Engineer: The target is a DUF2283 domain-containing protein from Gimesia, and the binder is an antibody Fv, numbered sequentially along each chain.

Target: MTNKKFHLQQHPGAAYLKLPDYPEKLAPGEIAIAKSVDIHSLIEDYDGPRLCLDFDQAGRPIGIEIVYSGDEYD

Starting design: VH: QVQLKESGPGLVAPSQSLSITCTVSGFSDPYDSVNWIRQPPGKGLEWLGMINYDGGTFYNSALKSRLSITKDNSKSQVFLKMNSLQTDDTARYYCARSNIRIPTDTGFKYWGQGTLVTVSA VL: DIQMTQTTSSLSASLGDRVTISCRASHDIENNLNWYQQKPDGTLKLLIYYASNLQSGVPSRFSGSGSGTDYSLTISNLEQEDVATYFCQQLTGKSITFGGGTKLEIK

Backbone model:
Amino acid sequence: MTNKKFHLQQHPGAAYLKLPDYPEKLAPGEIAIAKSVDIHSLIEDYDGPRLCLDFDQAGRPIGIEIVYSGDEYD
Amino acid sequence: QVQLKESGPGLVAPSQSLSITCTVSGFSDPYDSVNWIRQPPGKGLEWLGMINYDGGTFYNSALKSRLSITKDNSKSQVFLKMNSLQTDDTARYYCARSNIRIPTDTGFKYWGQGTLVTVSA
Amino acid sequence: DIQMTQTTSSLSASLGDRVTISCRASHDIENNLNWYQQKPDGTLKLLIYYASNLQSGVPSRFSGSGSGTDYSLTISNLEQEDVATYFCQQLTGKSITFGGGTKLEIK
């Protein structure tokens, strides 16, 4: 039995929030993301990090891309 | 096919500034970031910093006070400036691309050939 | 921040051998680890990304494994073209850090 979890992964310049439907294992070369939607652009006067919602081939949301400005990353 | 090429001064005197240009050509993912890496002769690789697609910059904290990374999207060029050079800044300088959007695919897939910069009186 | 250690700075092996190059992180890096090959002319190439994924165009005799703080690159059926220096790289959190490198020679 495996538990589905939220998991935050950080890199220089970006973070990724894995949602519970994000695959726990991928075959070599397999790509989990089938579609991305830039949700930050849907919000007038948005003043936060850039946000993209990622979906798998079944249309399930699997992750959120979070892109930071360089000076705010600490 | 994406290609990167560094262009730099070759020889620089101590205390002067270094300026290196990375020219990016070929197919490019609009969300890729450009990294700068150096390698002193006979030594390992040191990450200097990166500039992401929206212009945000991130630097190696040990070198941050001396570094500036900028870009000109209209020319597909990324610029590295390093101030107050000393002889131990002698190295081969590389630019390389990484993808910041895909958490399991962040490798530097594309590297320039590197340009040697010698800091000598 | 996170240090990456490759304790073996050089290896010597014979053609056809299986070699393993180790890389240790000072903190859990959650498979955010890549492997690079640097040929003697200085040319760099991505081999393995996210600890175990083989990059397109890389021979299947290369493989990556590990988790947490301990990672390995394995080269099976060693060939002359594999003479190179191998670097691990992490990119977790605020920085990108390389291991010190392991130079592979064919005896």
């Amino acid at each position: 039995m495996t538990n589905k979890k939220f998991h935050l992964q950080q890199h220089p310049g970006a973070a990724y929030l894995k949602l519970p439907d994000y695959p726990e294992k991928l075959a070599p070369g397999e790509i989990a993301i089938a579609k991305s939607v830039d949700i930050h652009s849907l919000i007038e006067d948005y003043d936060g990090p850039r946000l993209c919602l990622d979906f798998d081939q079944a249309g399930r949301p699997i992750g959120i891309e979070i892109v930071y400005s360089g000076d705010e990353y600490d | 096919q994406v290609q990167l090429k560094e262009s730099g001064p070759g020889l620089v005197a101590p205390s002067q500034s270094l300026s290196i240009t990375c020219t990016v050509s070929g197919f490019s993912d609009p969300y890729d970031s450009v990294n700068w890496i150096r390698q002193p002769p006979g030594k390992g690789l040191e990450w200097l910093g990166m500039i992401n697609y929206d212009g945000g910059t991130f630097y190696n904290s040990a070198l941050k006070s001396r570094l500036s990374i900028t870009k000109d999207n209209s020319k597909s060029q990324v610029f590295l400036k390093m101030n107050s050079l000393q002889t131990d800044d002698t190295a081969r300088y590389y630019c390389a691309r990484s993808n910041i959007r895909i958490p399991t695919d962040t490798g530097f897939k594309y590297w320039g050939q590197g340009t040697l910069v010698t800091v000598s009186a | 921040d996170i240090q990456m250690t490759q304790t073996t700075s050089s290896l010597s092996a014979s053609l056809g051998d299986r070699v393993t190059i180790s890389c240790r992180a000072s903190h859990d890096i959650e498979n955010n680890l890549n492997w690079y090959q640097q040929k003697p002319d200085g040319t760099l190439k991505l081999l393995i990304y996210y600890a175990s994924n083989l990059q397109s165009g890389v021979p299947s005799r290369f493989s990556g494994s590990g988790s947490g703080t301990d990672y390995s690159l394995t080269i099976s059926n060693l060939e002359q073209e594999d003479v190179a220096t191998y670097f691990c790289q992490q990119l977790t959190g605020k920085s990108i850090t390389f291991g010190g490198g392991t130079k592979l020679e064919i005896k």

How does it sit?

Analyst: The structures and the effects of sequence changes are all computed, not measured. Heavy M50 and light I96 meet target P12, while heavy T106 and light L91 meet H11. Heavy F58 lies against target G13, G70 and Y73, and heavy R101 forms a salt bridge with E65.

Engineer: What does heavy P103L with light I96V do?

Analyst: Predicted binding is essentially unchanged. In CDR-H3, leucine keeps proline's contact with target Y16 and adds Q9 and H11, while the smaller valine in CDR-L3 still reaches P12. Light L91 loses H11, so contacts may simply be redistributed. The parent sequence stays.

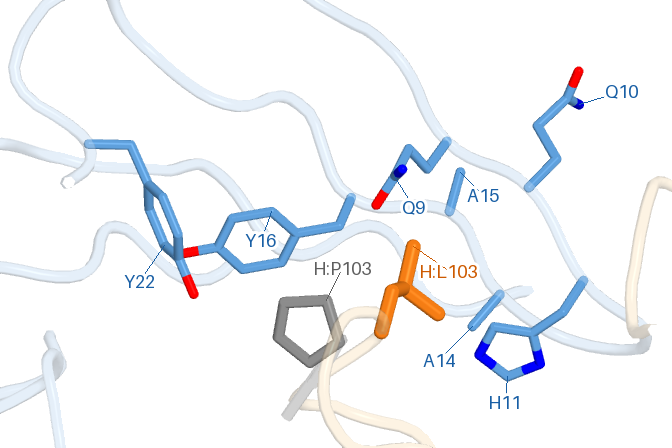
Heavy P103L near target Q9, H11 and Y16, with the old side chain gray, the new one orange and target residues blue. Dashes in these pictures mark polar contacts in a single prediction; the description keeps to bonds found in a majority of the models.

Engineer: And light K94R?

Analyst: It is predicted to be harmless, but brings no gain and is not kept. The CDR-L3 lysine rests against target Y73, whereas arginine only grazes P12. That contact with Y73 seems dispensable.

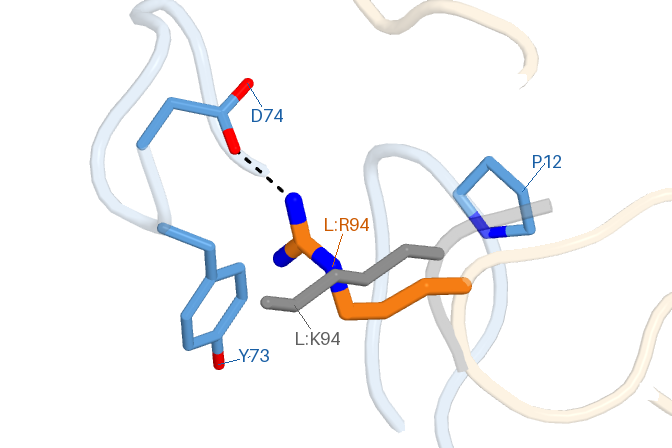
Light K94R with target P12, Y73 and D74.

Engineer: What about light L91F?

Analyst: The predicted effect is neutral. Leucine and phenylalanine both lie against target H11, so the ring finds no new partner. Elsewhere, heavy T57 gains hydrogen bonds to target D71 and heavy Y53 loses some contact with R50. We keep the starting design.

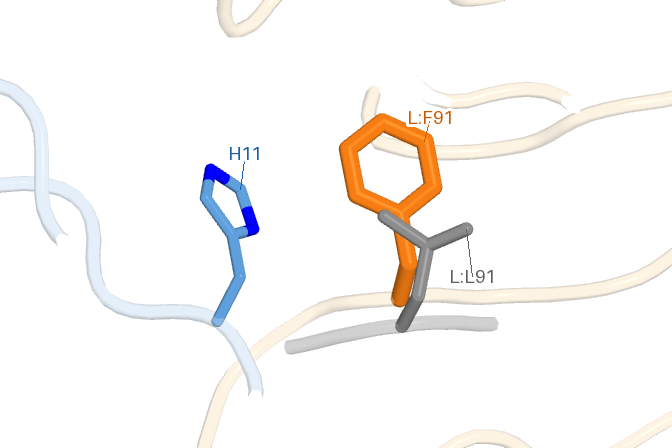
Light L91F beside target H11.

Engineer: Suppose we combine heavy T57K and T104E.

Analyst: This mutant is predicted to boost binding and becomes the parent sequence. In CDR-H2, threonine only brushes target G70 and D71, while lysine makes a backbone-to-backbone hydrogen bond with D71. In CDR-H3, position 104 goes from skimming target Y22 to hydrogen bonding with it and forming a salt bridge with K18. Both new charges complement their surroundings, but neither substitution can be credited alone.

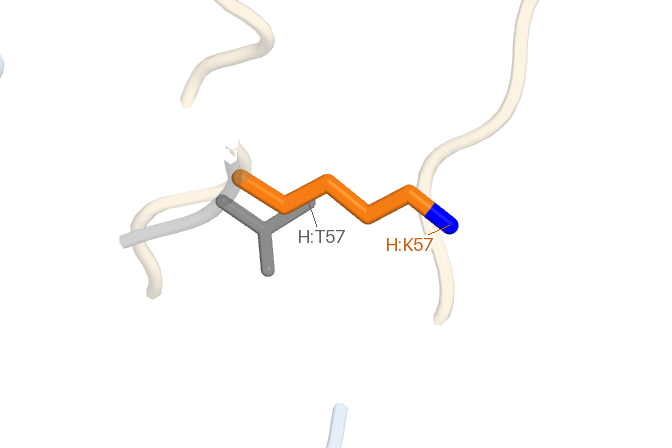
Heavy T57K, with no target residue near enough to be drawn.

Engineer: How does heavy R101Y fare on that parent sequence?

Analyst: Predicted binding is weaker, so arginine stays. Tyrosine settles against target A14 and V67 but gives up the salt bridge with E65. Nonpolar contact apparently cannot replace that charge pair.

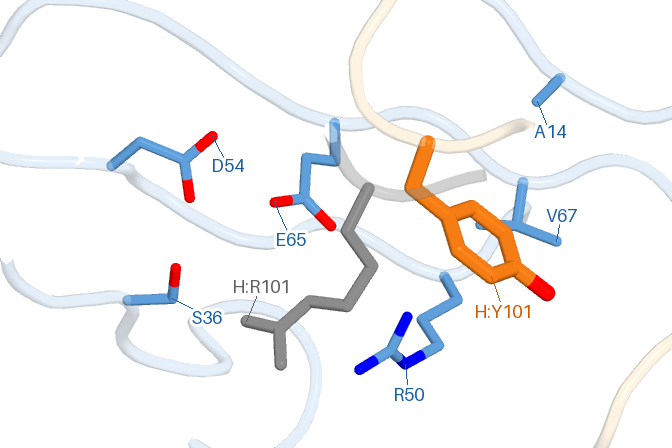
Heavy R101Y with target A14, E65 and V67.

Engineer: What about heavy F58L with light Y50R?

Analyst: The predicted effect is negative, and the pair is dropped. The CDR-H2 phenylalanine covers target G13, Y68, S69 and G70, whereas leucine meets P12 and Y73 as the binder repositions. In CDR-L2, arginine keeps tyrosine's contact with target Q9 and adds a hydrogen bond, but heavy K64 loses its salt bridge with D71. Either substitution could be responsible.

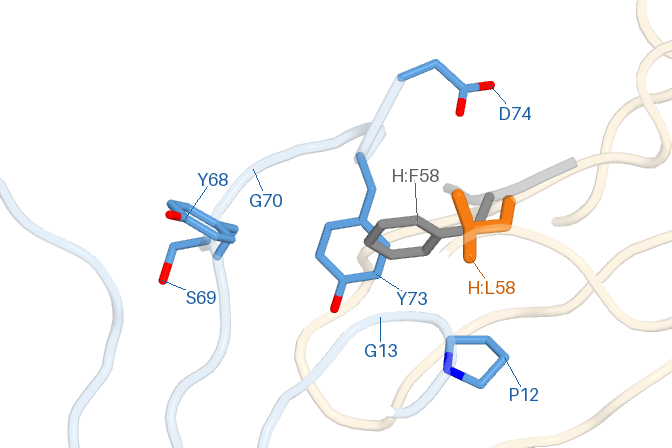
Heavy F58L with target P12, G13, Y68, S69, G70 and Y73.

Engineer: And light L91F, now alongside heavy K57 and E104?

Analyst: Here it is predicted to be helpful, and it joins the parent sequence. Leucine only skims target Q10, H11 and P12 in this background, while the larger ring sits firmly against Q10 and H11. The binder resettles, with heavy Y53 gaining a hydrogen bond to target E65 and heavy E104 losing its salt bridge with K18. The ring may fill room left by the earlier substitutions, which would explain why it made no difference before.

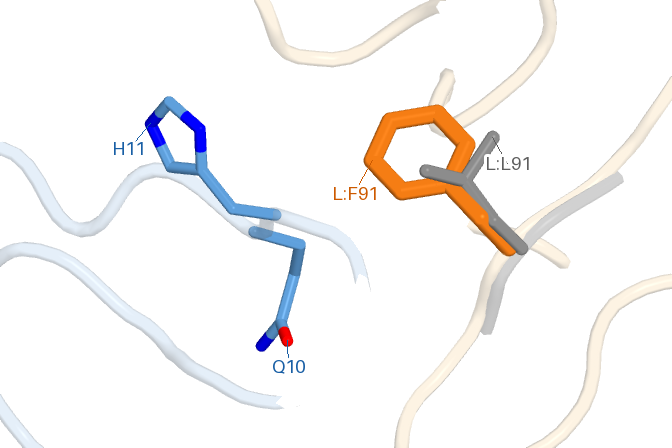
Light L91F beside target Q10 and H11, with the old binder laid onto the new pose.

Engineer: What does heavy F58L do alone?

Analyst: It is predicted to diminish binding, so it is not kept. Of target G13, Y68, S69 and G70, leucine holds only Y68. A flat ring probably covers this glycine-rich surface better than a branched side chain, which also fits the earlier paired mutant.

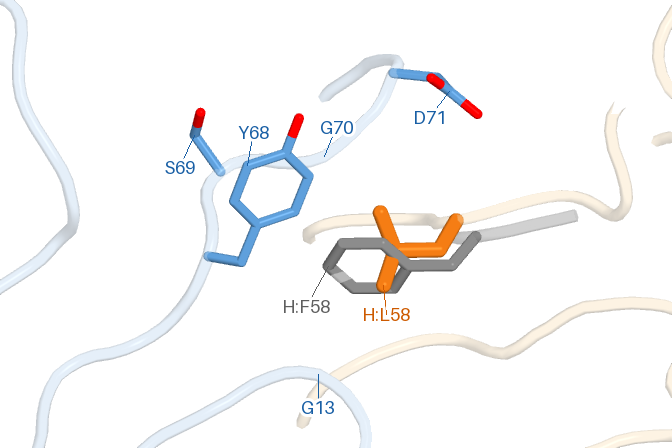
Heavy F58L with target G13, Y68, S69 and G70.

Engineer: How about heavy S33D in CDR-H1?

Analyst: The predicted effect is negative, and serine stays. Neither residue makes a lasting target contact, yet the binder moves and heavy K57 loses the backbone hydrogen bond and salt bridge it now has with target E72. The effect looks indirect, and local contacts do not explain it.

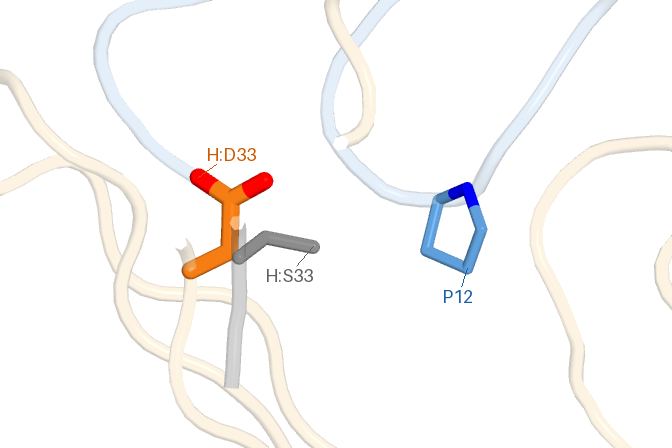
Heavy S33D near target P12.

Engineer: And heavy K57H?

Analyst: Predicted binding is far weaker, so it is set aside. In the parent sequence, lysine makes backbone hydrogen bonds with target D71 and E72 and salt bridges with E72 and D74. Histidine only grazes G70 and D71, the binder shifts, and heavy Y59 loses E72 too. A shorter, mostly neutral side chain seems a poor match for this acidic tail.

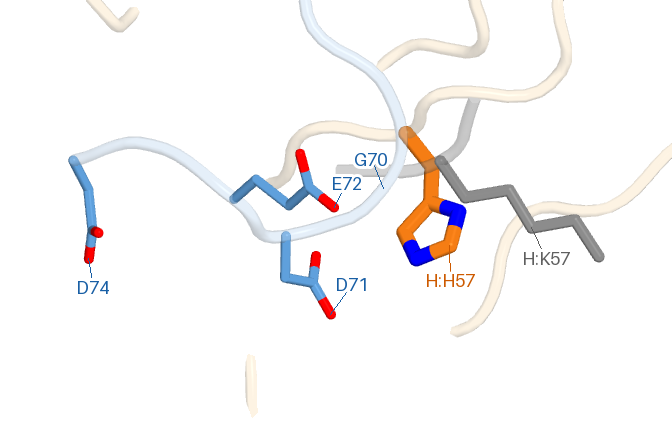
Heavy K57H with target G70, D71, E72 and D74.

Engineer: What happens with heavy R101M plus light Y50V?

Analyst: The pair is predicted to be harmful and is not carried forward. Arginine here touches target I33, hydrogen bonds to S36 and forms salt bridges with D54 and E65. Methionine lies against A14, E65 and V67 without those polar bonds, and the binder moves. Light position 50 is marginal either way, skimming target H7 as tyrosine and H7 and Q9 as valine. Lost charge is a plausible cause, though this mutant does not isolate it.

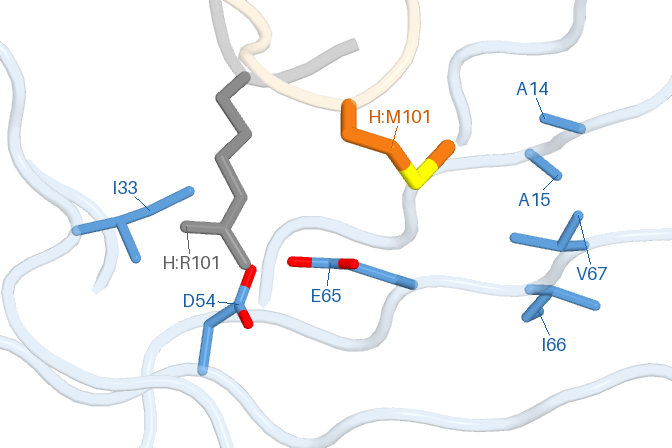
Heavy R101M with target A14, I33, D54, E65 and V67.

Engineer: What about heavy K57Y?

Analyst: The predicted effect is strongly negative, so lysine remains. Tyrosine contacts target G70 and bonds to its backbone, but the links to D71, E72 and D74 vanish and the binder is displaced. Together with histidine, this suggests that a ring cannot stand in for a flexible positive side chain.

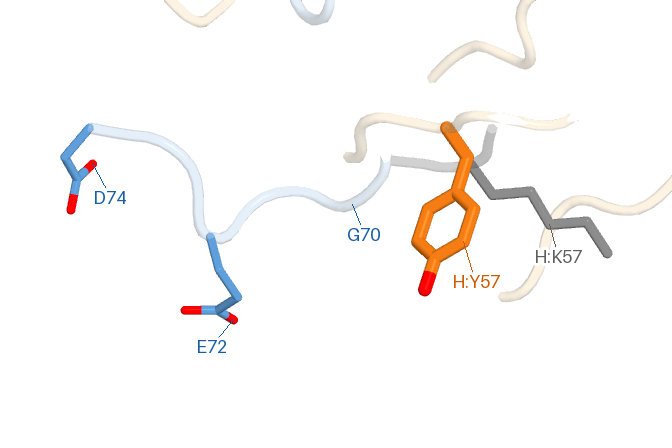
Heavy K57Y with target G70, E72 and D74.

Engineer: And heavy S33N?

Analyst: It is predicted to diminish binding sharply and is dropped. Serine has no stable target contact, asparagine just brushes P12, and heavy N52 loses its hydrogen bond to the G13 backbone. These small changes hardly explain so large an effect. Since aspartate and asparagine both fare badly, size may matter more than charge.

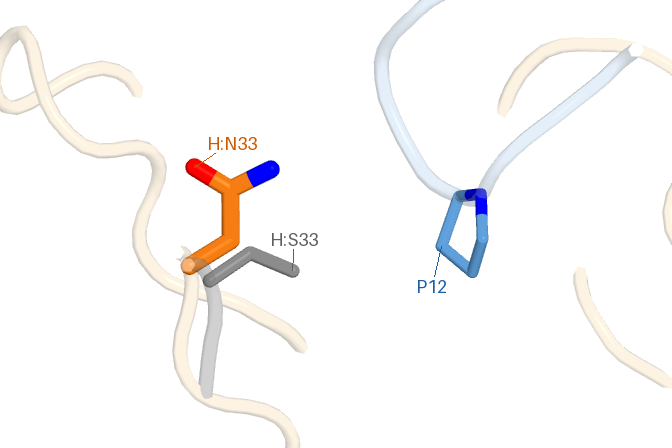
Heavy S33N near target P12.

Engineer: What do heavy N52L and S98H do together?

Analyst: Predicted binding is stronger, and this mutant becomes the parent sequence. In CDR-H2, leucine trades asparagine's hydrogen bond to the target G13 backbone for nonpolar contact with that residue. In CDR-H3, histidine keeps serine's contact with P12 and adds a hydrogen bond to its backbone. They may fit this loop more snugly, although heavy M50 and F58 lose G13. Their separate contributions are unknown.

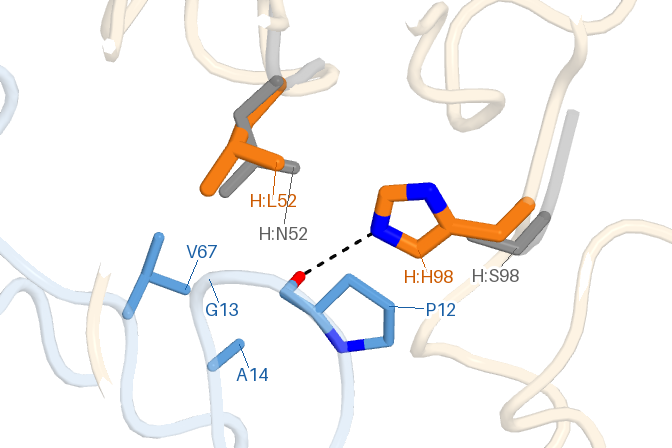
Heavy N52L and S98H with target P12, G13, A14 and V67.

Engineer: And heavy R101Y with P103T?

Analyst: They are predicted to be very harmful and are not kept. Tyrosine touches target Y16 and E65, but loses arginine's contact with I33, hydrogen bond to S36 and salt bridge with E65. Threonine exchanges proline's contact with Y22 for Y16 and K18, hydrogen bonding to the latter. The missing charge fits the other mutants at 101, though losing proline's rigidity may contribute.

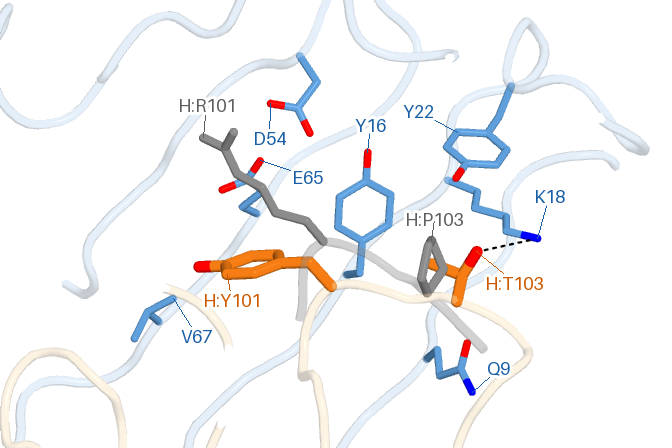
Heavy R101Y and P103T with target Y16, K18, Y22 and E65.

Engineer: Which design comes out best?

Analyst: The one carrying heavy N52L, T57K, S98H and T104E with light L91F. Its predicted binding is far stronger than the starting design's, and its modelled interface is confident.

Final design: VH: QVQLKESGPGLVAPSQSLSITCTVSGFSDPYDSVNWIRQPPGKGLEWLGMILYDGGKFYNSALKSRLSITKDNSKSQVFLKMNSLQTDDTARYYCARHNIRIPEDTGFKYWGQGTLVTVSA VL: DIQMTQTTSSLSASLGDRVTISCRASHDIENNLNWYQQKPDGTLKLLIYYASNLQSGVPSRFSGSGSGTDYSLTISNLEQEDVATYFCQQFTGKSITFGGGTKLEIK

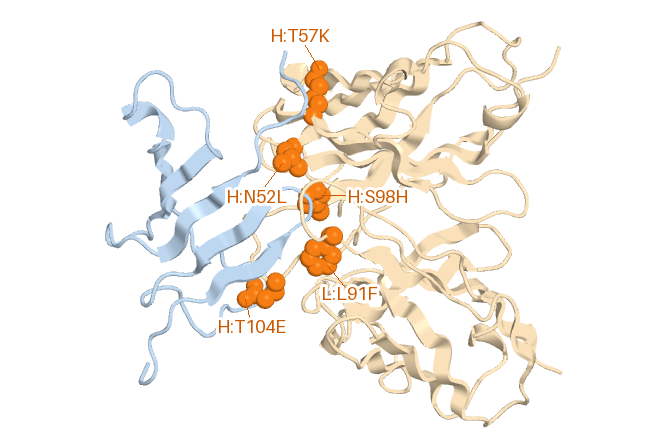
The final complex, with the target pale blue, the binder pale orange and side chains that differ from the start as orange spheres.

Engineer: So what does this target want from a binder?

Analyst: The predictions favor positive side chains facing its acidic sites: lysine at heavy 57 for target E72 and D74, heavy K64 beside D71, and arginine at heavy 101 for E65. They also favor aromatic rings at heavy 58, over target Y68 to G70, and at light 91, against Q10 to P12, the latter only once heavy K57 and E104 are present. Around target P12 and G13, they favor heavy L52 and H98 as a pair. Heavy E104 has no steady final contact, so its own value is uncertain.

The changes to avoid are rings at heavy 57, uncharged replacements at heavy 101, leucine at heavy 58, and aspartate or asparagine in place of the small heavy S33.